How does a small antibody domain hold a patch that is crowded with charge yet offers a little grease at one edge? The target is a DUF732 domain-containing protein from Streptomyces, and the site lies mostly on its helices. Basic residues R36, R38, K42 and R60 share the surface with acidic D43, D46, E59 and E71, and the loops add K48 and E68. Polar N39, T52, T55 and N56 sit among them, while loop residue I4 offers a hydrophobic spot. A binder here must pair charges without setting like against like, and must find a use for the few nonpolar surfaces.

The binder is a nanobody, a single domain that reaches its target mainly through three loops, CDR1 to CDR3. The structures and the binding outcomes alike come from a model's calculations; nobody has measured any of them. Residues are numbered sequentially along each chain, not by an antibody scheme. Each mutant is compared with the incumbent, the best design so far, and replaces it only if it is predicted to be better.

Target sequence: MSTIPSPDAGQTKTLTDALSTIKPELAEDEQRAVNRARNVCKDVQDGKDEATVTTNAVERFSGGSAGELTEAQGAEIVKAVKSAFCA

Starting binder, the first incumbent: QVQLVESGGGLVQPGGSLRLSCAASGIILRVLGSGWYRQAPGKQRELVARSKVGERPHYADSVKGRFTISRDNDKSTVYLQMNSLKPEDTAVYYCNIRYLIDPYGWDHISWGQGTQVTVSS

A model of the two together, with the target as the first chain:
Amino acid sequence: MSTIPSPDAGQTKTLTDALSTIKPELAEDEQRAVNRARNVCKDVQDGKDEATVTTNAVERFSGGSAGELTEAQGAEIVKAVKSAFCA
Amino acid sequence: QVQLVESGGGLVQPGGSLRLSCAASGIILRVLGSGWYRQAPGKQRELVARSKVGERPHYADSVKGRFTISRDNDKSTVYLQMNSLKPEDTAVYYCNIRYLIDPYGWDHISWGQGTQVTVSS
């Protein structure tokens, strides 16, 4: 599994809307949010277990204006990425 | 993929100190961040400390002022200095490193297998 989808404009809006619902700061920089989401998608497609994918999402999205994210928020991020463009 | 090996754990009395190391092997173009998590028996894994390049480190409230995360730029080694240890710090400690291996590549996150820290009188 070496091909990771890039979201189109509609998928990007779906993604950033979902991320903003979790925490507005997660989508404040659209390009960064997309890049981080594609990295989450790569973990999913590499077959990593769910706990690892979730904690990695927390690591990718935490920091800066977003501050510390919870594992629950990480799970919501993974769900958002899967729903938007990483099926 | 880069392999990580934690070391420096052990048995220590309350009030003591330990320094955990997380050594990366393999080719790293650039470190983007690193962190330490811990997991006590029967509990969920929790964040202890996180460092991102260009940002101040973040610490869990339970360890603020007692623990310090740092990194050796030359060796791709991450450290956790743990002072004033308490029995509630007893856990397996896991490190991670987020990194790039090429300029067009994906950022990767590798995890160590863990090192036991036991704080007991």

## Positions 96 and 109

Both positions lie in CDR3. What happens to the starting design when N96->R/I109->Y adds a positive charge at one and a larger, aromatic side chain at the other?

Prediction: this mutant is expected to be a weaker binder, so the starting design stays the incumbent. Before the edits, the binder's N96 only grazes the target's E59, while I109 packs on N56 and R60. Neither new side chain is placed with confidence, so what replaces those contacts is unclear. One possible reason is that the larger, polar-tipped Y109 fits less well where isoleucine packed, but the pair cannot be split into separate effects.

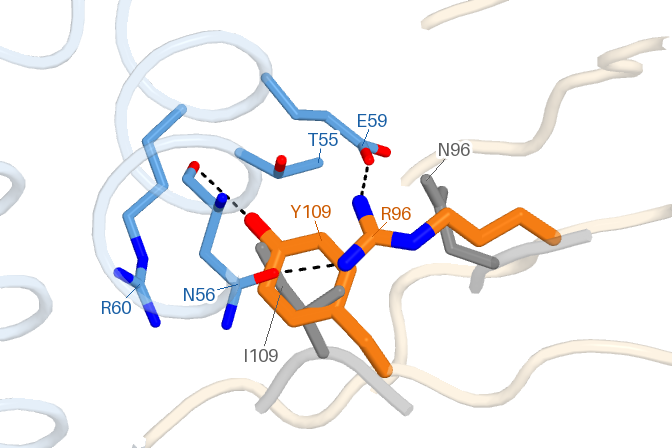
Close-up of N96->R/I109->Y, with the old side chains gray, the new ones orange, and target residues T55, N56, E59 and R60 blue. Only one of the repeated predictions is pictured each time, with dashes for its possible hydrogen bonds; the discussion ignores those that don't recur across predictions.

## Positions 96 and 98

Now N96->R is joined by another CDR3 edit, R98->K, which keeps the positive charge but changes the group carrying it. Is a lysine as good as an arginine here?

Prediction: the double mutant is much less likely to bind, by the model, and it is not carried forward. In the incumbent, R98 packs on the target's R60 although it also sits near two like charges, R36 and R60. The model gives no trustworthy position for R96 or K98. Perhaps arginine's broader, flatter end suits packing on R60 better than lysine's, but N96->R changes at the same time and may share the blame.

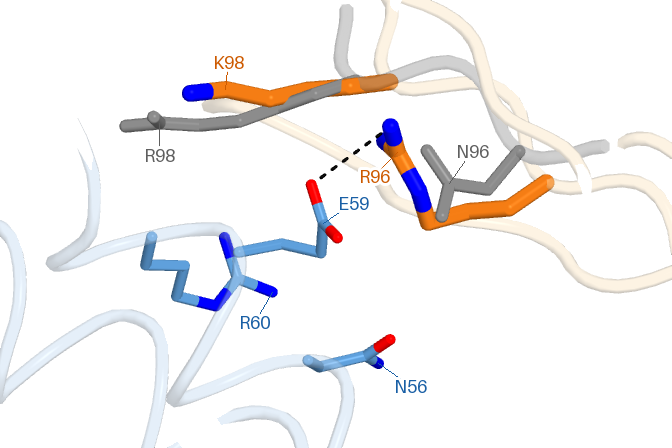
Close-up of N96->R/R98->K, with target residues N56, E59 and R60.

## Positions 55 and 109

E55 is in CDR2 and I109 in CDR3. If E55->L removes a charge and I109->V trims a hydrophobic side chain, does the interface notice?

Prediction: the pair is predicted to be neutral, and the incumbent stays. E55 packs on the target's G63 and hydrogen-bonds to the backbone of G64; L55 keeps the packing but loses the hydrogen bond. V109 still packs on N56 but no longer on R60. The likely reading is that the remaining nonpolar contact is enough at both places, though a small gain and a small loss could also cancel.

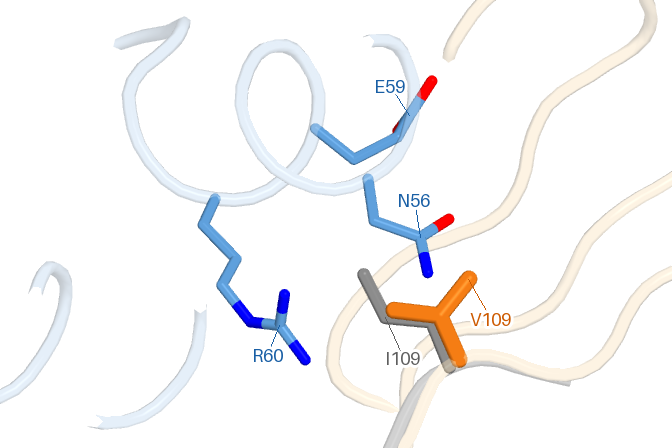
Close-up of I109->V, from the mutant that also carries E55->L, with target residues N56, E59 and R60.

## Position 53

V53, in CDR2, is hydrophobic. What does the interface make of V53->T, a polar side chain of similar size?

Prediction: the edit is predicted to be neutral, and it is not adopted on its own. Neither V53 nor T53 has a steady contact with the target. With similar size and no partner to gain or lose, little change is what one would expect.

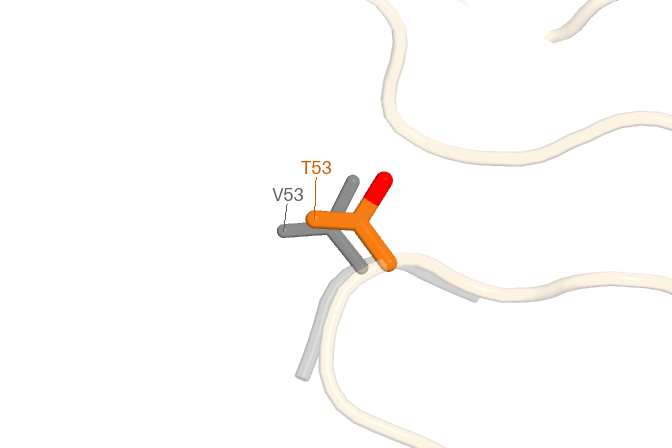
Close-up of V53->T, where no target residue is close enough to be drawn.

## Positions 53 and 106

The same CDR2 edit returns with one in CDR3: V53->T/W106->I. What does exchanging a large aromatic side chain for a smaller, branched aliphatic one do?

Prediction: the modelled interface improves, and this mutant becomes the incumbent with both edits. W106 packs on the target's I4, R38, N39 and K42; I106 keeps I4, N39 and K42 and gives up R38. T53 still touches nothing steadily. Since V53->T alone is predicted to be neutral in the same background, most of the gain probably belongs to W106->I. A compact aliphatic group may simply suit the small hydrophobic spot at I4 better than a bulky ring system.

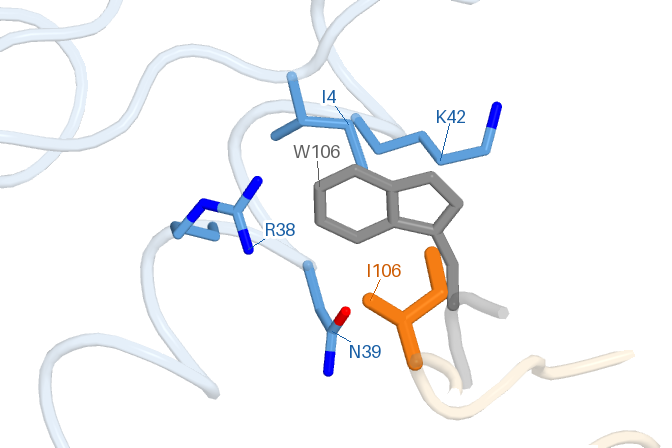
Close-up of W106->I, from the mutant that also carries V53->T, with target residues I4, R38, N39 and K42.

## Position 58

H58 sits in CDR2. What if H58->G takes its side chain away altogether?

Prediction: the edit is expected to hurt, and the incumbent keeps H58. The histidine packs on the target's E68, a contact glycine has no side chain to make, and the model does not place G58 confidently. The loss of that contact is the likeliest reason.

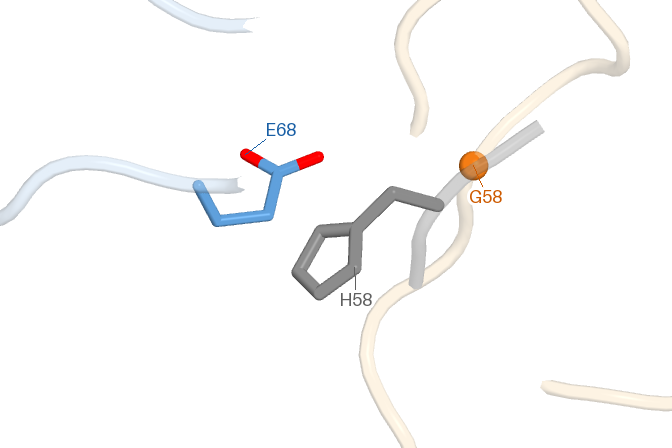
Close-up of H58->G, with target residue E68.

## Position 106, isoleucine to leucine

Isoleucine and leucine have the same atoms, branched differently. Can I106->L matter at this CDR3 position?

Prediction: the mutant is expected to be a stronger binder, and L106 enters the incumbent. I106 packs on the target's I4, N39 and K42; L106 keeps all three and packs on R38 as well. Size and polarity hardly change, so the different branching probably lets the side chain reach more of the same surface.

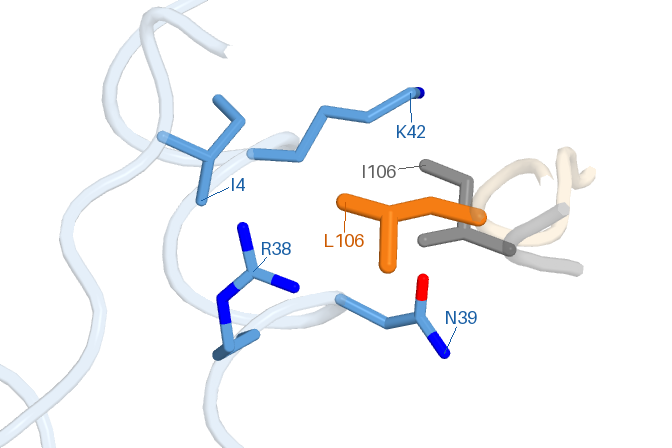
Close-up of I106->L, with target residues I4, R38, N39 and K42.

## Position 106, leucine to arginine

Suppose the same place receives a long, positively charged side chain instead: L106->R. Does reach make up for charge?

Prediction: this mutant is less likely to bind, by the model, and L106 stays. R106 still packs on the target's I4 and N39, but it loses its packing on K42 and sits close to the like-charged R38. Nearby, the binder's D107 loses a backbone hydrogen bond to N39. Repulsion from a basic neighbourhood is a plausible cause.

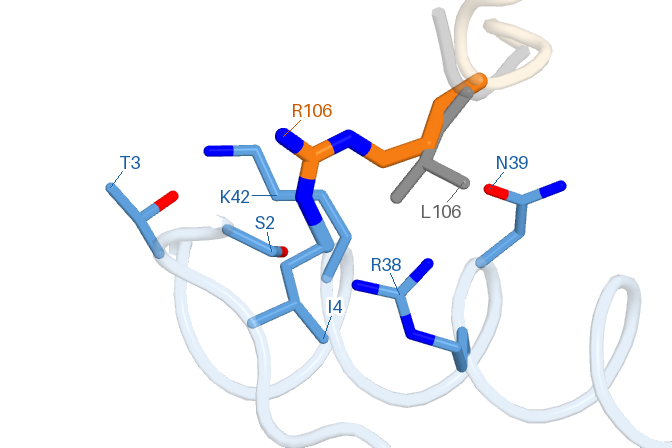
Close-up of L106->R, with target residues S2, T3, I4, R38, N39 and K42.

## Position 107, aspartate to valine

D107 is the acidic residue next door in CDR3. What if D107->V swaps its charge for a hydrophobic side chain?

Prediction: the edit is predicted to be strongly deleterious, and D107 remains. The aspartate makes a salt bridge with the target's R60, and it packs on and hydrogen-bonds to N39. V107 keeps only a backbone hydrogen bond, now to R60. The binder's R98 gains a salt bridge with E59, while L106 loses its packing on R38. Valine cannot pair with R60's charge, which likely accounts for much of the damage.

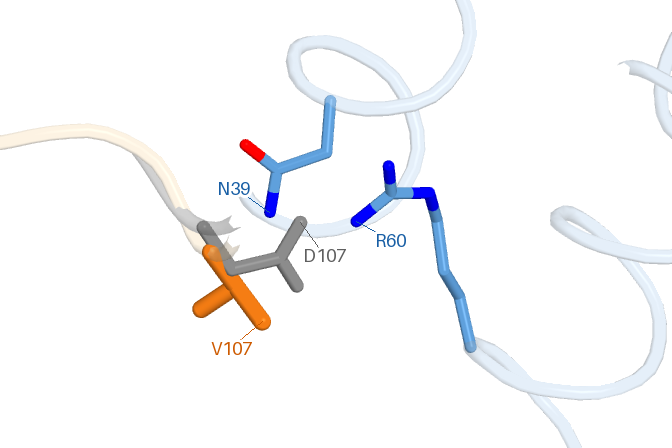
Close-up of D107->V, with target residues N39 and R60.

## Position 107, aspartate to glutamate

Then is negative charge all that this position needs? D107->E keeps the charge and makes the side chain one carbon longer.

Prediction: the modelled interface deteriorates badly, and the incumbent is unchanged. E107 has backbone hydrogen bonds to the target's N39 and R60, but the salt bridge with R60 and the packing on N39 are gone, and again L106 loses R38. Since the charge is the same, the extra length is the probable culprit: here the acid seems to need to be short.

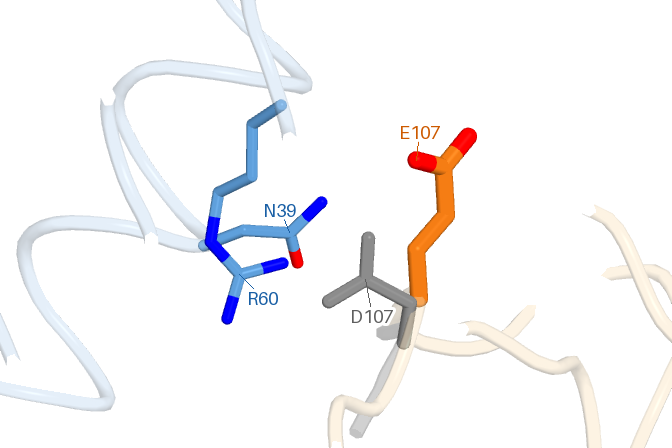
Close-up of D107->E, with target residues N39 and R60.

## Position 50

In CDR2, R50 carries a positive charge. Could an aromatic side chain, R50->Y, do its work?

Prediction: the mutant is expected to be a weaker binder, and R50 stays. The arginine packs on the target's E59 and forms salt bridges with E59 and E68; Y50 makes no steady contact at all. The binder's N96 picks up a hydrogen bond to E59, apparently too little to compensate. Tyrosine is neutral, so two acidic target residues lose their partner.

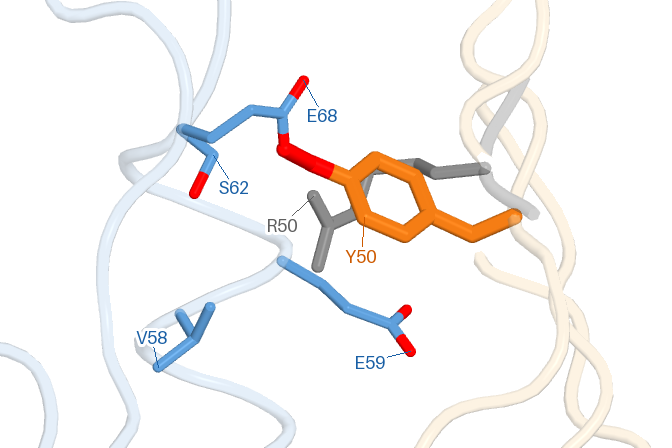
Close-up of R50->Y, with target residues V58, E59, S62 and E68.

## Position 108

H108, also in CDR3, faces a stretch of target with both basic and acidic residues. Which of them decides the fate of H108->E?

Prediction: the edit is expected to help, and E108 joins the incumbent. H108 had only brushed the target's K42, whereas E108 makes salt bridges with K42 and K48. There are costs: it sits near the like-charged D43 and D46, and L106 loses its packing on I4, R38 and N39. The binder's G105 gains a backbone hydrogen bond to N39. The two new charge pairs probably outweigh the rest.

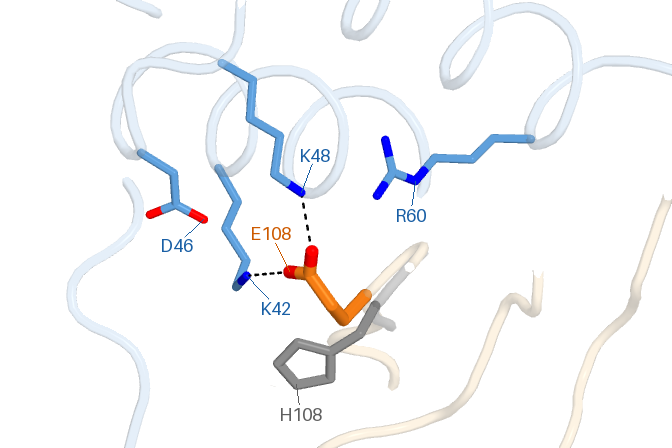
Close-up of H108->E, with target residues K42, D46, K48 and R60.

## Position 109

I109 in CDR3 now faces the leucine exchange by itself. Does I109->L behave as the same swap did at position 106?

Prediction: no, this mutant is much less likely to bind, by the model, and I109 stays. The isoleucine packs on the target's N56 and R60; L109 packs on N56 and E59 instead. The binder's R98 also moves away from R60, losing its packing there along with the nearby like charge. Leucine's different branching may displace this corner, but the contacts do not fully explain so large a drop.

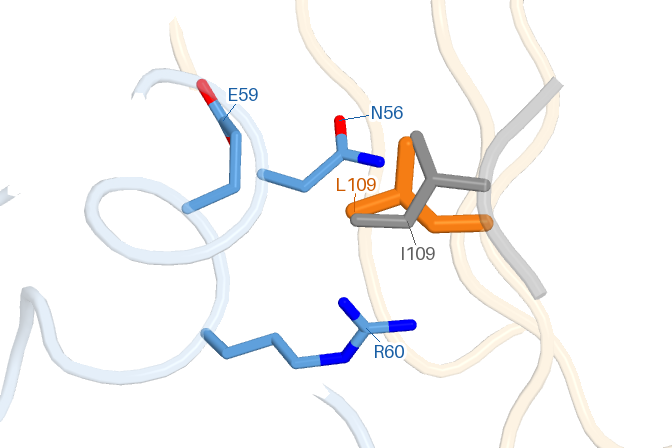
Close-up of I109->L, with target residues N56, E59 and R60.

## Positions 98 and 107

What if two charged CDR3 residues change together, R98->K keeping its charge and D107->L losing it?

Prediction: the pair is predicted to be strongly deleterious, and neither edit is kept. K98 gains a salt bridge with the target's E59 but gives up R98's packing on R60. L107 loses the salt bridge with R60 and the packing on N39, keeping only backbone hydrogen bonds to N39 and R60. G105 loses its hydrogen bond to N39, although L106 packs on N39 again. An uncharged side chain at 107 cannot answer R60, a likely part of the harm; the share due to K98 is unresolved.

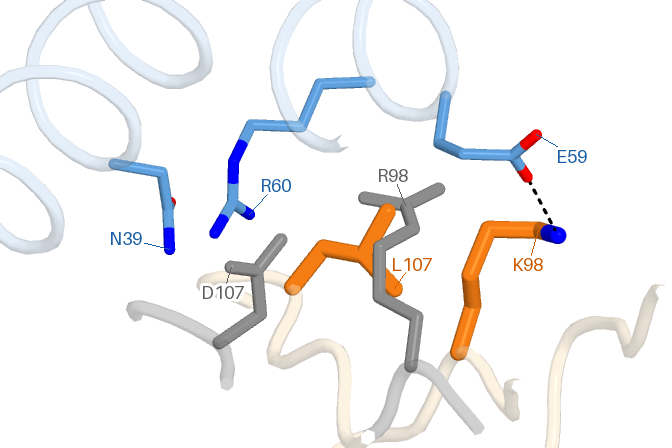
Close-up of R98->K/D107->L, with target residues N39, E59 and R60.

## Position 105

G105 has no side chain to offer. Does giving it a long, charged one through G105->R create a new foothold?

Prediction: the edit is expected to hurt, and the glycine stays. G105's backbone hydrogen bond to the target's N39 disappears, and R105 merely skims M1. Yet L106 regains packing on I4, R38 and N39, and E108 is no longer near the like-charged D43. The contacts therefore give a mixed account; perhaps a bulky side chain disturbs the loop, but they do not settle it.

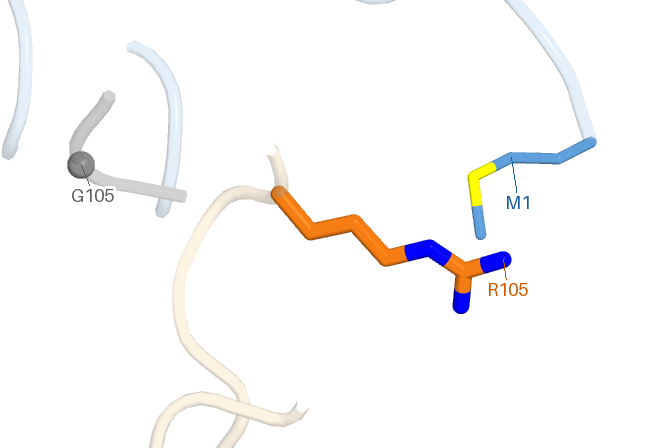
Close-up of G105->R, with the old binder laid onto the new pose and target residue M1 drawn.

## Positions 98 and 106

R98->K comes back, this time beside L106->S, which replaces an aliphatic side chain with a small polar one. Can the CDR3 loop absorb both?

Prediction: the modelled interface deteriorates sharply, and the incumbent stands. K98 only brushes the target's E59 and R60, where R98 had packed on R60. L106 was in light contact with I4, N39 and K42; S106 keeps just a light touch on N39. Serine offers little hydrophobic surface to I4, a plausible contributor, but the two edits cannot be separated.

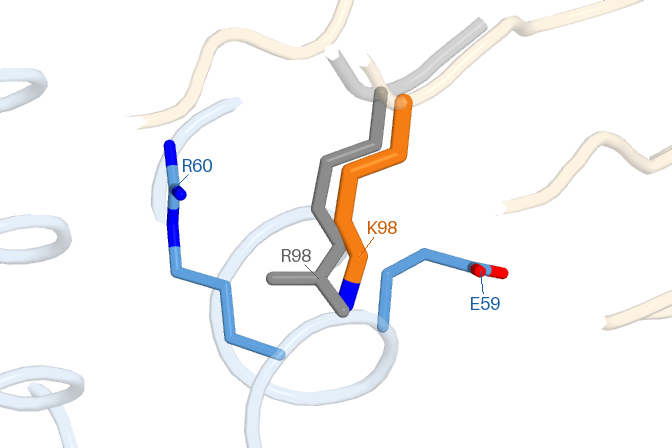
Close-up of R98->K, from the mutant that also carries L106->S, with target residues E59 and R60.

## Positions 29 and 106

CDR1 enters with L29->P, a change to a rigid residue, while L106->I restores an earlier side chain in CDR3. What does the model make of L29->P/L106->I?

Prediction: the mutant is expected to be a stronger binder, and both edits enter the incumbent. I106 now packs on the target's I4 and K42, which L106 only lightly touched, and D107 gains a backbone hydrogen bond to K42. Neither L29 nor P29 has a steady target contact. With E108 now next door, isoleucine may fit better than it did before, but the edits arrive together and the credit stays shared.

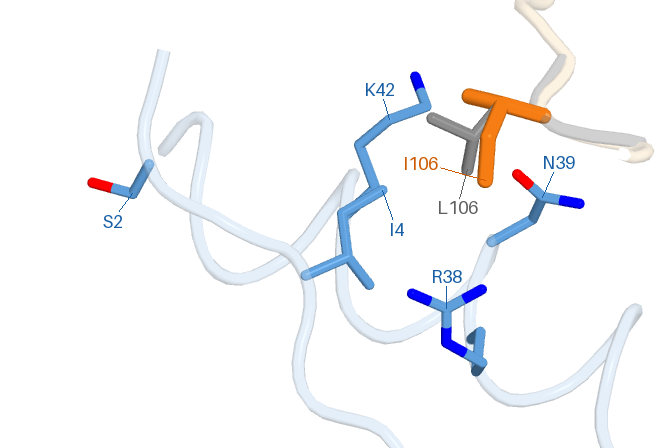
Close-up of L106->I, from the mutant that also carries L29->P, with target residues S2, I4, R38, N39 and K42.

## Position 55

E55 in CDR2 is tested alone. Does E55->M, a long, uncharged side chain, make a difference?

Prediction: the edit is predicted to be neutral, so E55 stays. The glutamate's packing on the target's G63 and its hydrogen bond to the backbone of G64 give way to a faint touch on G64. The binder's R98 also leaves the neighbourhood of the like-charged R36, which may offset some of the loss. Contact at this edge seems to count for little.

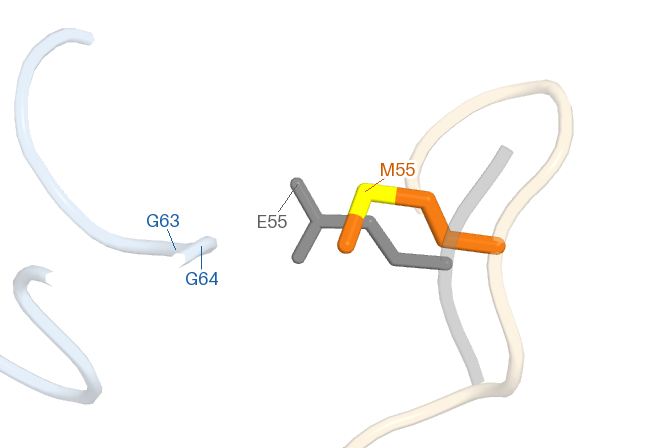
Close-up of E55->M, with target residues G63 and G64.

## What this target wants

The last incumbent is the overall best. It differs from the start by L29->P, V53->T, W106->I and H108->E, and it is expected to be a far stronger binder than the starting design, with a confidently modelled interface.

Final sequence: QVQLVESGGGLVQPGGSLRLSCAASGIIPRVLGSGWYRQAPGKQRELVARSKTGERPHYADSVKGRFTISRDNDKSTVYLQMNSLKPEDTAVYYCNIRYLIDPYGIDEISWGQGTQVTVSS

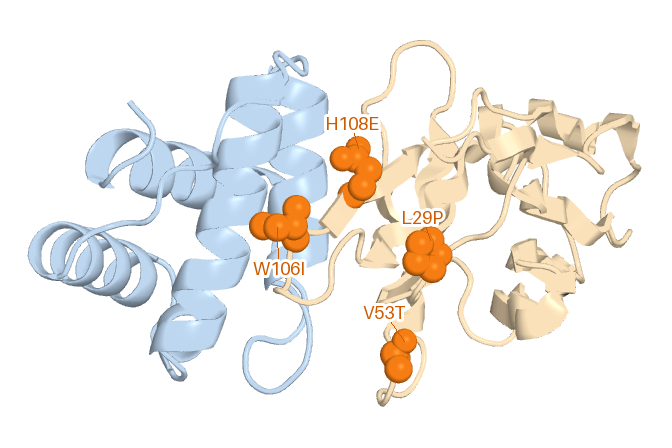
The whole final complex, with the target pale blue, the binder pale orange, and the side chains that differ from the start shown as orange spheres.

What do the predictions favor against this target? First, charges that meet their opposites. Position 107 wants aspartate, which bridges to R60: valine and the longer glutamate each fail badly alone, and leucine fails alongside R98->K. Position 50 wants arginine for E59 and E68, and position 108 favors glutamate for K42 and K48, even with D43 and D46 nearby.

Second, a fitted aliphatic side chain at 106, near I4 and K42. Isoleucine and leucine both do well there, and which is better may depend on the neighbours. Arginine is unfavorable, and serine appears in a poor pair. Position 109 also favors a branched aliphatic: isoleucine is best supported and valine is tolerated alongside E55->L, while leucine is strongly disfavored and tyrosine appears only in a weaker pair.

Third, care with the supporting positions. H58 is worth keeping over glycine, and G105 over arginine. R98 looks valuable, since every mutant with lysine there does much worse, but lysine never comes alone. Positions 53 and 55 are forgiving, and the value of proline at 29 remains unseparated. What the predictions advise against is a positive charge beside R38, an uncharged or longer side chain in place of D107, and the assumption that a swap that helps at one position will help at another.